# An antibody Fv against two loops of a Bacteroidales MHC class I antigen

The binder covered a patch formed mainly by two loops, one carrying a hydrophobic Phe-Cys-Ile stretch and the other a glycine, an arginine and two asparagines. They belong to a Bacteroidales protein annotated as an MHC class I antigen, possibly just one domain of it.

Target sequence: MEPRYVIILDFCIGVLNIIRLTDEEVKESEQYNDFEEYLSTWENKYGFRLNNCQWMTTENLNVYWYENGQEVSREQF

Starting Fv: VH: EVQLVESGGGVVQPGGSLRLSCAASGFTVSSYDMHWVRQAPGKGLEWVSVIFDDKGGTYYADSVKGRFSISRDDSKNSLYLQMNSLRTEDTALYYCAKESILELSSGGKMQHGMDVWGQGTTVTVSS VL: QSVLTQPPSASGTPGQRVTISCSGSSSRAGRNAVNWYQQLPGTAPKLLIYSNNKRPSGVPDRFSGSKSGTSASLAISGLQSEDEADYYCAARENSLIWVFGGGTKLTVL

Structure prediction before any mutation:
Amino acid sequence: MEPRYVIILDFCIGVLNIIRLTDEEVKESEQYNDFEEYLSTWENKYGFRLNNCQWMTTENLNVYWYENGQEVSREQF
Amino acid sequence: EVQLVESGGGVVQPGGSLRLSCAASGFTVSSYDMHWVRQAPGKGLEWVSVIFDDKGGTYYADSVKGRFSISRDDSKNSLYLQMNSLRTEDTALYYCAKESILELSSGGKMQHGMDVWGQGTTVTVSS
Amino acid sequence: QSVLTQPPSASGTPGQRVTISCSGSSSRAGRNAVNWYQQLPGTAPKLLIYSNNKRPSGVPDRFSGSKSGTSASLAISGLQSEDEADYYCAARENSLIWVFGGGTKLTVL
């Protein structure tokens, strides 16, 4: 699975970061032992503390919005 | 009793150096983010610097970057601020402060701001 | 020059309800949770409100906070003479740094 998107849950301030990687960044990430090591180099750039975050990668970004148990559009949310 | 006591303030000429100390009691300094905040005479609060509880990462306000250095000594349960190349605009009352933590069941920490402050130590930079 | 804007002064009489505003406009700090600090004359700041509207132990419930969008407000009901102080809003710019508002001097007449 190609890490095209990184989703970072920042516990410090309750922020969701959604970051799309460039082709260059995807290739750069392969120089590290694991993807977490690569992400740790982004802390200053994006202003998060990785050891106080949860994160995932995905090839495709899909976001589902729910209100009162019903899916709504982002605009309706 | 949780307490912070600053010391090391004084009068120096521009270009001089000072080292501020902050002795903590009632908690372990390395378990919390620790801050320096200053207040120039008759002015508001200005955030200066932080040292993180984890790897000891440090960050600074733009106005002090390259001149000030925050550190801690875990064996003495103390926080320090080394101030070099001091300027007249660095004249202020300097506070150390502890940031509060709420540990989450998910393993993360929410940080709710500076809940314990010292009484401050005065730095005067004048010619 | 703070990205968090407060009125420089506010006033009220004992027993009155007063509010102090804090506006972040479009800044990152304005979008994040707001704290309020009270600084009594000649003393260190004290955390009064955190996470927009939560009170630390020992803070009377006549102090309350609210936030809508990038505008936050501190309300003091039942104003007392000992409430005369400087009040600062503060927020995270990101997970690395804090930003303080310029402060509001509250006078109790």

All structures were computed, and every call on whether binding rose, fell or held came from calculation rather than experiment. Numbering is sequential along each chain, with no antibody scheme applied. Residues labeled heavy-chain or light-chain are the binder's, and the baseline means the best design so far.

## The CDR3 loops and the Phe11 loop

Step 1 combined heavy-chain K109R with light-chain S95R and L96V. Heavy-chain Lys109 had a backbone hydrogen bond to target Asn52. Light-chain Ser95 hydrogen-bonded to target Asp10 and Gly47 and touched Cys12, while light-chain Leu96 rested on Gly47. When these were modeled, the complex was destabilized. No reliable pose emerged, so the cause stayed unclear.

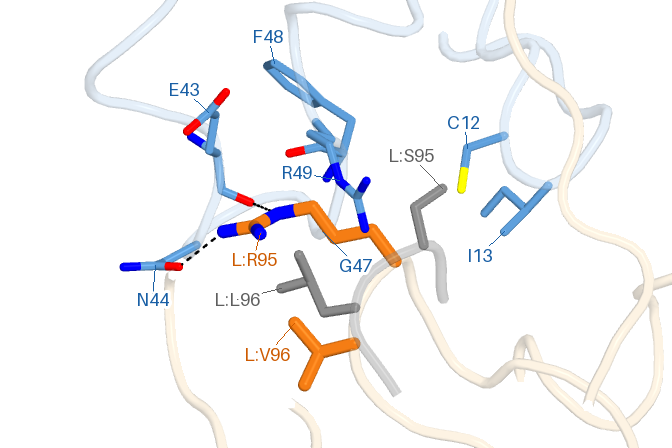
Light-chain S95R and L96V near target Cys12, Gly47 and Arg49, with old side chains gray, new ones orange and target residues blue. Dashes in these pictures mark polar contacts in a single prediction; some don't hold up in repeat predictions, and the text doesn't count them.

Step 2 was heavy-chain M110R, at a methionine that only grazed target Phe11 and Cys12. With arginine in, predicted affinity rose sharply, and this became the baseline. The arginine made a backbone-to-backbone hydrogen bond with Phe11 and another bond to target Asn52. Heavy-chain Lys109 traded its Asn52 bond for contact with target Cys12 through Gly14, and heavy-chain Leu104 left Phe11. A long hydrogen-bond donor probably anchored the loop better than methionine could.

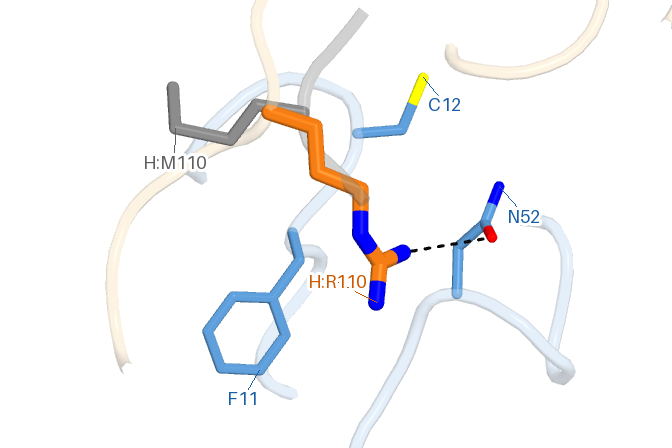
Heavy-chain M110R with target Phe11, Cys12 and Asn52.

Step 3 introduced heavy-chain D53Y, K109W and Q111Y. The aspartate formed a salt bridge with target Arg49, the lysine lay along Cys12 through Gly14, and the glutamine had no consistent contact. The trio compromised predicted affinity. Tyrosine 53 leaned on Arg49, but the tryptophan scarcely reached the target and the other tyrosine found no steady partner. This combination apparently gave up contacts without adequately replacing them.

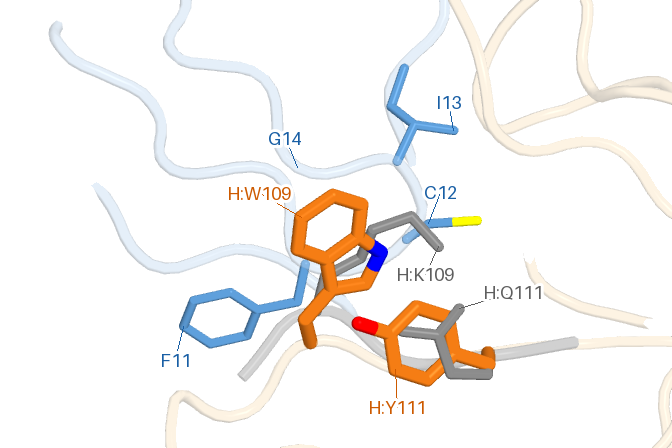
Heavy-chain K109W and Q111Y with target Phe11 through Gly14.

Step 4 joined heavy-chain K109W and H112I with light-chain W98V. The lysine still lay along target Cys12 through Gly14, the histidine brushed Cys12, and the light-chain tryptophan had no steady contact. The computed consequence was strengthened binding, and all three were carried forward. Heavy-chain Trp109 sat against target Asn52 with a backbone hydrogen bond, while the other two new residues made no lasting contact. Heavy-chain Leu104 regained Phe11, and heavy-chain Arg110 swapped its earlier bonds for a hydrogen bond to the Phe11 backbone and contact with Ile13. Heavy-chain Tyr59 lost its packing with target Asn44. The two smaller side chains may have let CDR-H3 reseat, though no single mutation could be credited.

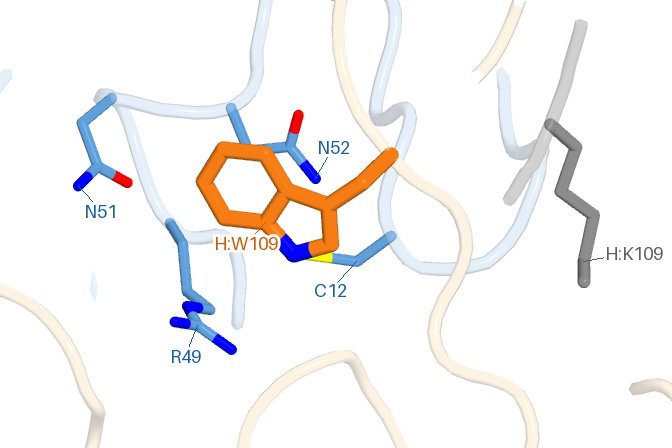
Heavy-chain K109W near target Arg49, Asn51 and Asn52, with the old binder superimposed on the new pose.

## Around Arg49, Phe11 and Ile13

Step 5 tested heavy-chain D53Y alone, at the aspartate paired with target Arg49. When it was modeled, the complex was essentially unaffected, and the baseline stayed. The tyrosine only skimmed Arg49, and light-chain Ser95 lost a contact with that arginine. The salt bridge seemed dispensable, perhaps because heavy-chain Asp33 and Asp54 already supplied negative charge.

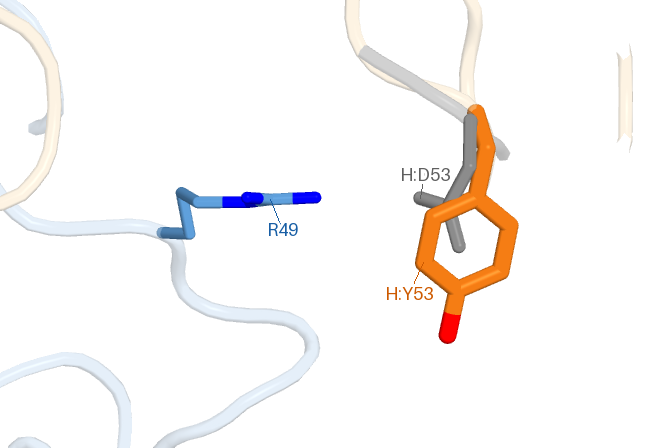
Heavy-chain D53Y with target Arg49.

Step 6 made heavy-chain R110P and Q111Y plus light-chain N94T. The arginine engaged target Phe11 and Ile13, the glutamine now touched Cys12 and bonded to its backbone, and the asparagine rested on Gly47. Predicted affinity fell steeply. The threonine kept Gly47, and the tyrosine reached Cys12, Ile13 and Arg49, but the proline hardly touched the target. Heavy-chain Trp109 moved its backbone bond from Asn52 to Phe11, and heavy-chain Leu104 lost Phe11. Proline, which donates no hydrogen bonds and restricts the backbone, was the likeliest cause.

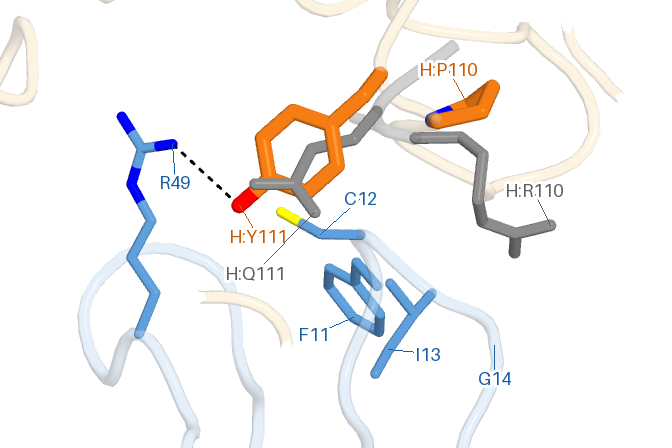
Heavy-chain Q111Y and R110P with target Phe11 through Gly14 and Arg49.

Step 7 was heavy-chain L104F, at the leucine lying against target Phe11. The mutation compromised predicted affinity. The new ring made only glancing contact with Phe11, suggesting that leucine's branched shape fitted where a larger, flat side chain did not.

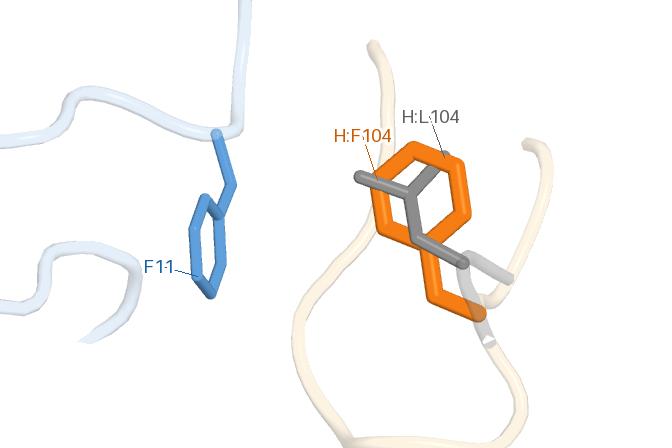
Heavy-chain L104F with target Phe11.

Step 8 brought together heavy-chain D53Y and Q111Y and light-chain R92Y. The old residues had engaged target Arg49, Cys12 and Ile13, respectively. In the model, the consequence was stronger binding, and this became the baseline. Heavy-chain Tyr111 kept the Cys12 backbone bond, covered Cys12 and Ile13, and hydrogen-bonded to Arg49. Light-chain Tyr92 stayed against Ile13, while heavy-chain Tyr53 just brushed Arg49. Since D53Y alone had been neutral, the gain plausibly came from one or both of the other rings, which suit a hydrophobic isoleucine.

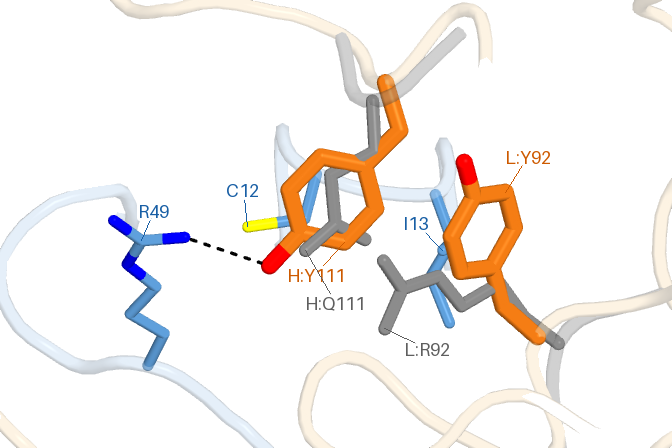
Heavy-chain Q111Y and light-chain R92Y with target Cys12, Ile13 and Arg49.

Step 9 combined heavy-chain G57S, W109F and R110M. The glycine had no steady contact, the tryptophan held target Asn52, and the arginine held Phe11 and Ile13. When these were modeled, the complex was destabilized. The serine stayed out of contact, and the phenylalanine kept Asn52 while adding Cys12 and Arg49. The methionine merely grazed the Phe11 loop, so losing arginine's hydrogen bond was a likely cost, consistent with step 2.

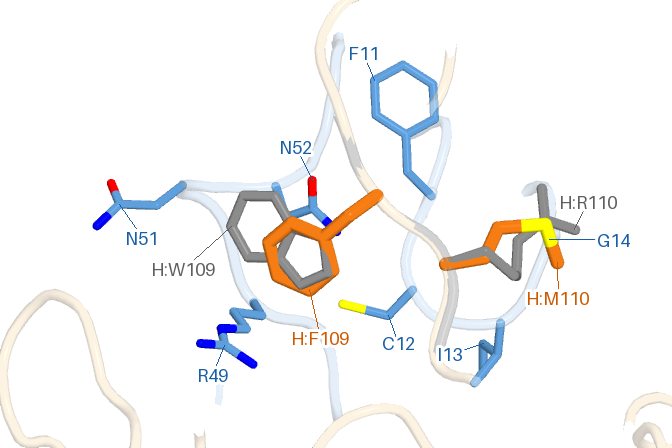
Heavy-chain W109F and R110M with target Phe11 through Gly14, Arg49 and Asn52.

## CDR-L3, CDR-H2 and the Gly47 loop

Step 10 made heavy-chain Y53I and G107T with light-chain S95N. The tyrosine and glycine lightly touched target Arg49 and Phe11, respectively, while the serine linked Asp10, Cys12 and Gly47. Predicted affinity dropped heavily. Both heavy-chain replacements remained marginal, and the asparagine kept only a hydrogen bond to the Gly47 backbone. It may have been too large for serine's place between the loops.

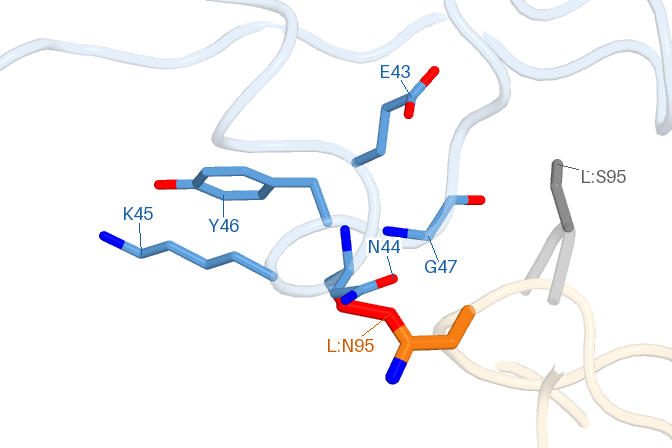
Light-chain S95N with target Glu43 through Gly47, the old binder overlaid on the new pose.

Step 11 introduced heavy-chain F52H, D54W and Y111N. The phenylalanine lay against target Arg49, the aspartate bonded to Arg49 and Asn51, and the tyrosine spanned Cys12, Ile13 and Arg49. The set severely compromised predicted affinity. The histidine kept Arg49 and added a hydrogen bond, but the tryptophan merely rested on Asn51 and the asparagine retained only the Cys12 backbone bond. Those losses apparently outweighed new contacts elsewhere, including one from light-chain Arg28 to target Asn17.

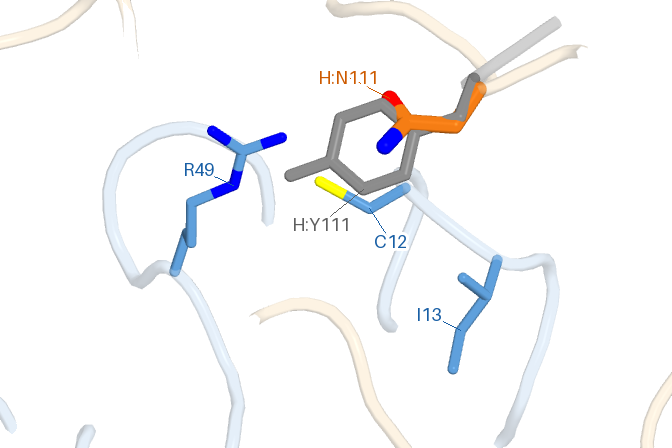
Heavy-chain Y111N with target Cys12, Ile13 and Arg49.

Step 12 combined heavy-chain Y59M with light-chain N94Y and S95N. The tyrosine brushed target Glu43 and Asn44, the asparagine sat on Gly47, and the serine bridged the two loops. The predicted consequence was much weaker binding. The methionine only skimmed Asn44, light-chain Tyr94 found no steady partner, light-chain Asn95 lost the serine's hydrogen bonds, and light-chain Leu96 moved from Gly47 to Arg49. Extra bulk probably pushed CDR-L3 off the glycine, whose lack of a side chain allows a close approach.

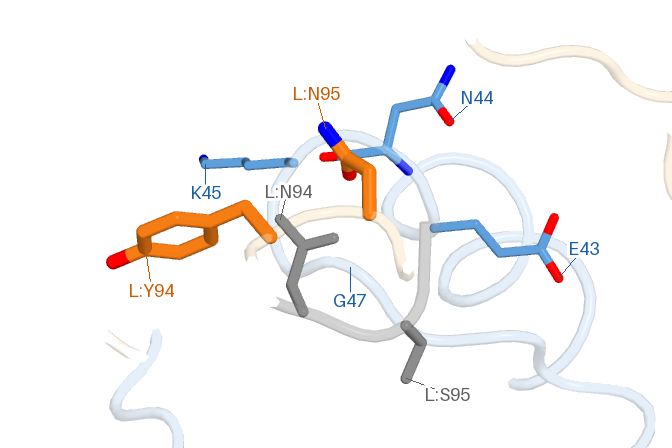
Light-chain S95N and N94Y with target Glu43, Asn44, Lys45 and Gly47, the old binder superimposed on the new pose.

## The contacts from Arg49 to Asn52

Step 13 was heavy-chain Y111D, at the tyrosine spanning target Cys12, Ile13 and Arg49. When it was modeled, the complex was strongly destabilized. The aspartate kept the Cys12 contacts, backbone bond included, but lost Ile13 and formed no salt bridge with Arg49. That pointed to the ring's reach and its hydroxyl as what mattered here.

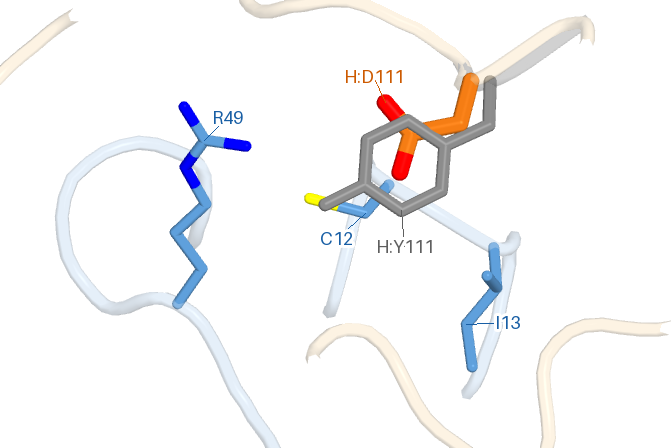
Heavy-chain Y111D with target Cys12, Ile13 and Arg49.

Step 14 made heavy-chain D33N and R110K with light-chain S95N. The old residues supplied a salt bridge to target Arg49, a bond to the Phe11 backbone, and the link between Asp10 and Gly47, respectively. Predicted affinity fell a long way. The model settled on no trustworthy pose, so the damage from these conservative-looking swaps could not be apportioned.

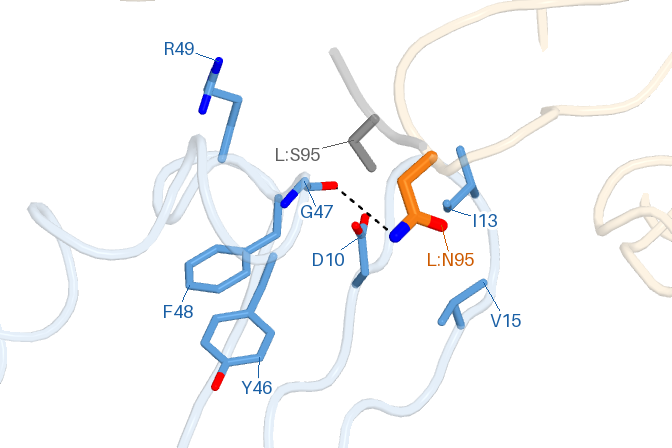
Light-chain S95N with target Asp10, Ile13, Gly47 and Arg49.

Step 15 tested heavy-chain D54W alone, where the aspartate had a salt bridge to target Arg49 and a hydrogen bond to Asn51. The mutation compromised predicted affinity. The tryptophan lay against Asn51 and light-chain Ser95 regained Arg49, but nonpolar contact seemingly could not replace the two polar bonds.

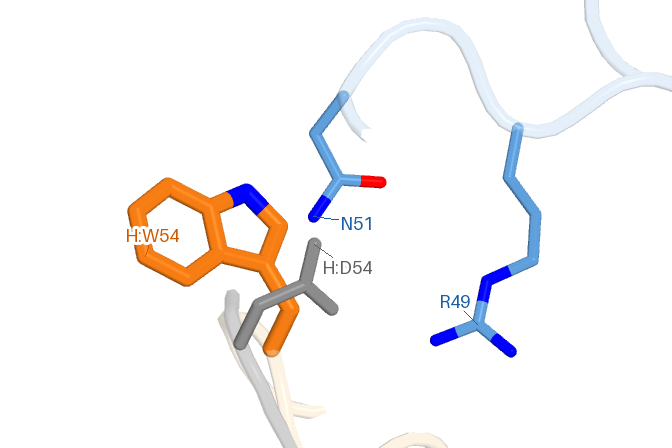
Heavy-chain D54W with target Arg49 and Asn51.

Step 16 combined heavy-chain Y53Q and W109Q with light-chain Y92F. The old residues brushed target Arg49, held Asn52 and lay against Ile13, respectively. The computed consequence was greatly weakened binding. Heavy-chain Gln53 stayed marginal and light-chain Phe92 covered Cys12 and Ile13, but heavy-chain Gln109 left Asn52 and only grazed the Phe11 loop. Losing the aromatic side chain there was the most plausible explanation.

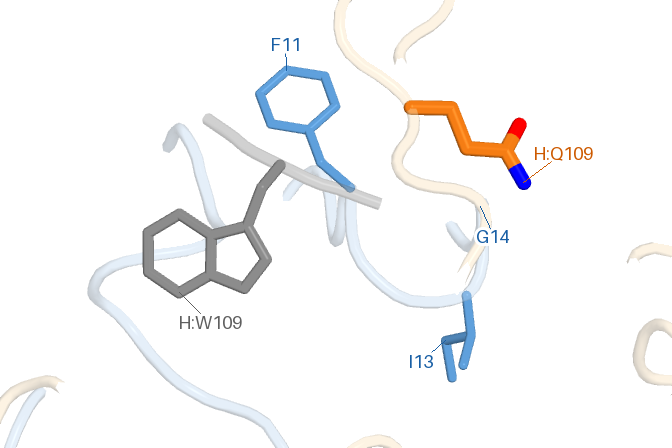
Heavy-chain W109Q with target Phe11, Ile13 and Gly14, the old binder overlaid on the new pose.

## The whole interface

The best design came from step 8 and was predicted to bind far better than the start, with a confidently modeled interface. It carried heavy-chain D53Y, K109W, M110R, Q111Y and H112I, and light-chain R92Y and W98V.

Final Fv: VH: EVQLVESGGGVVQPGGSLRLSCAASGFTVSSYDMHWVRQAPGKGLEWVSVIFYDKGGTYYADSVKGRFSISRDDSKNSLYLQMNSLRTEDTALYYCAKESILELSSGGWRYIGMDVWGQGTTVTVSS VL: QSVLTQPPSASGTPGQRVTISCSGSSSRAGRNAVNWYQQLPGTAPKLLIYSNNKRPSGVPDRFSGSKSGTSASLAISGLQSEDEADYYCAAYENSLIVVFGGGTKLTVL

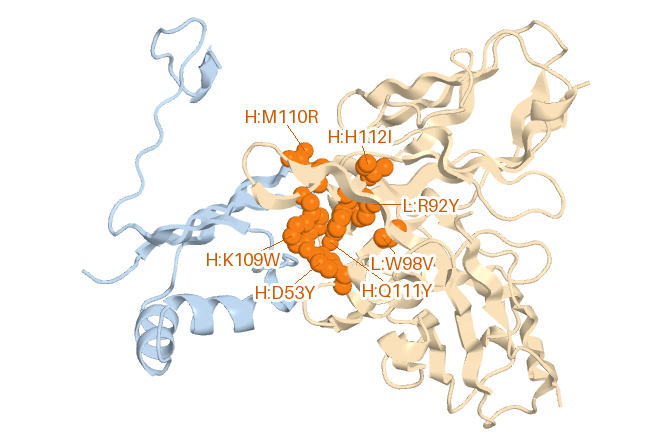
The final complex, with the target pale blue, the binder pale orange and the side chains that differ from the start shown as orange spheres.

On the target's Phe11 loop, the predictions favored heavy-chain Leu104 against Phe11, Arg110 bonding to its backbone, and Tyr111 covering Cys12 and Ile13 while reaching Arg49. Single mutations supported all three choices. Light-chain Tyr92 beside Ile13 and heavy-chain Trp109 on Asn52 also fitted, though neither was tested alone.

Around target Arg49, the favored design kept heavy-chain Asp33, Phe52 and Asp54, the last also bonding to Asn51, whereas heavy-chain position 53 could give up its charge. At target Gly47, it kept light-chain Asn94, Ser95 and Leu96, with the small serine also reaching Asp10. Every design that enlarged that serine fared worse, always alongside other mutations. The predictions likewise argued against phenylalanine at heavy-chain 104, proline or methionine at 110, short polar side chains at 111, and trading the acid at 54 for bulk.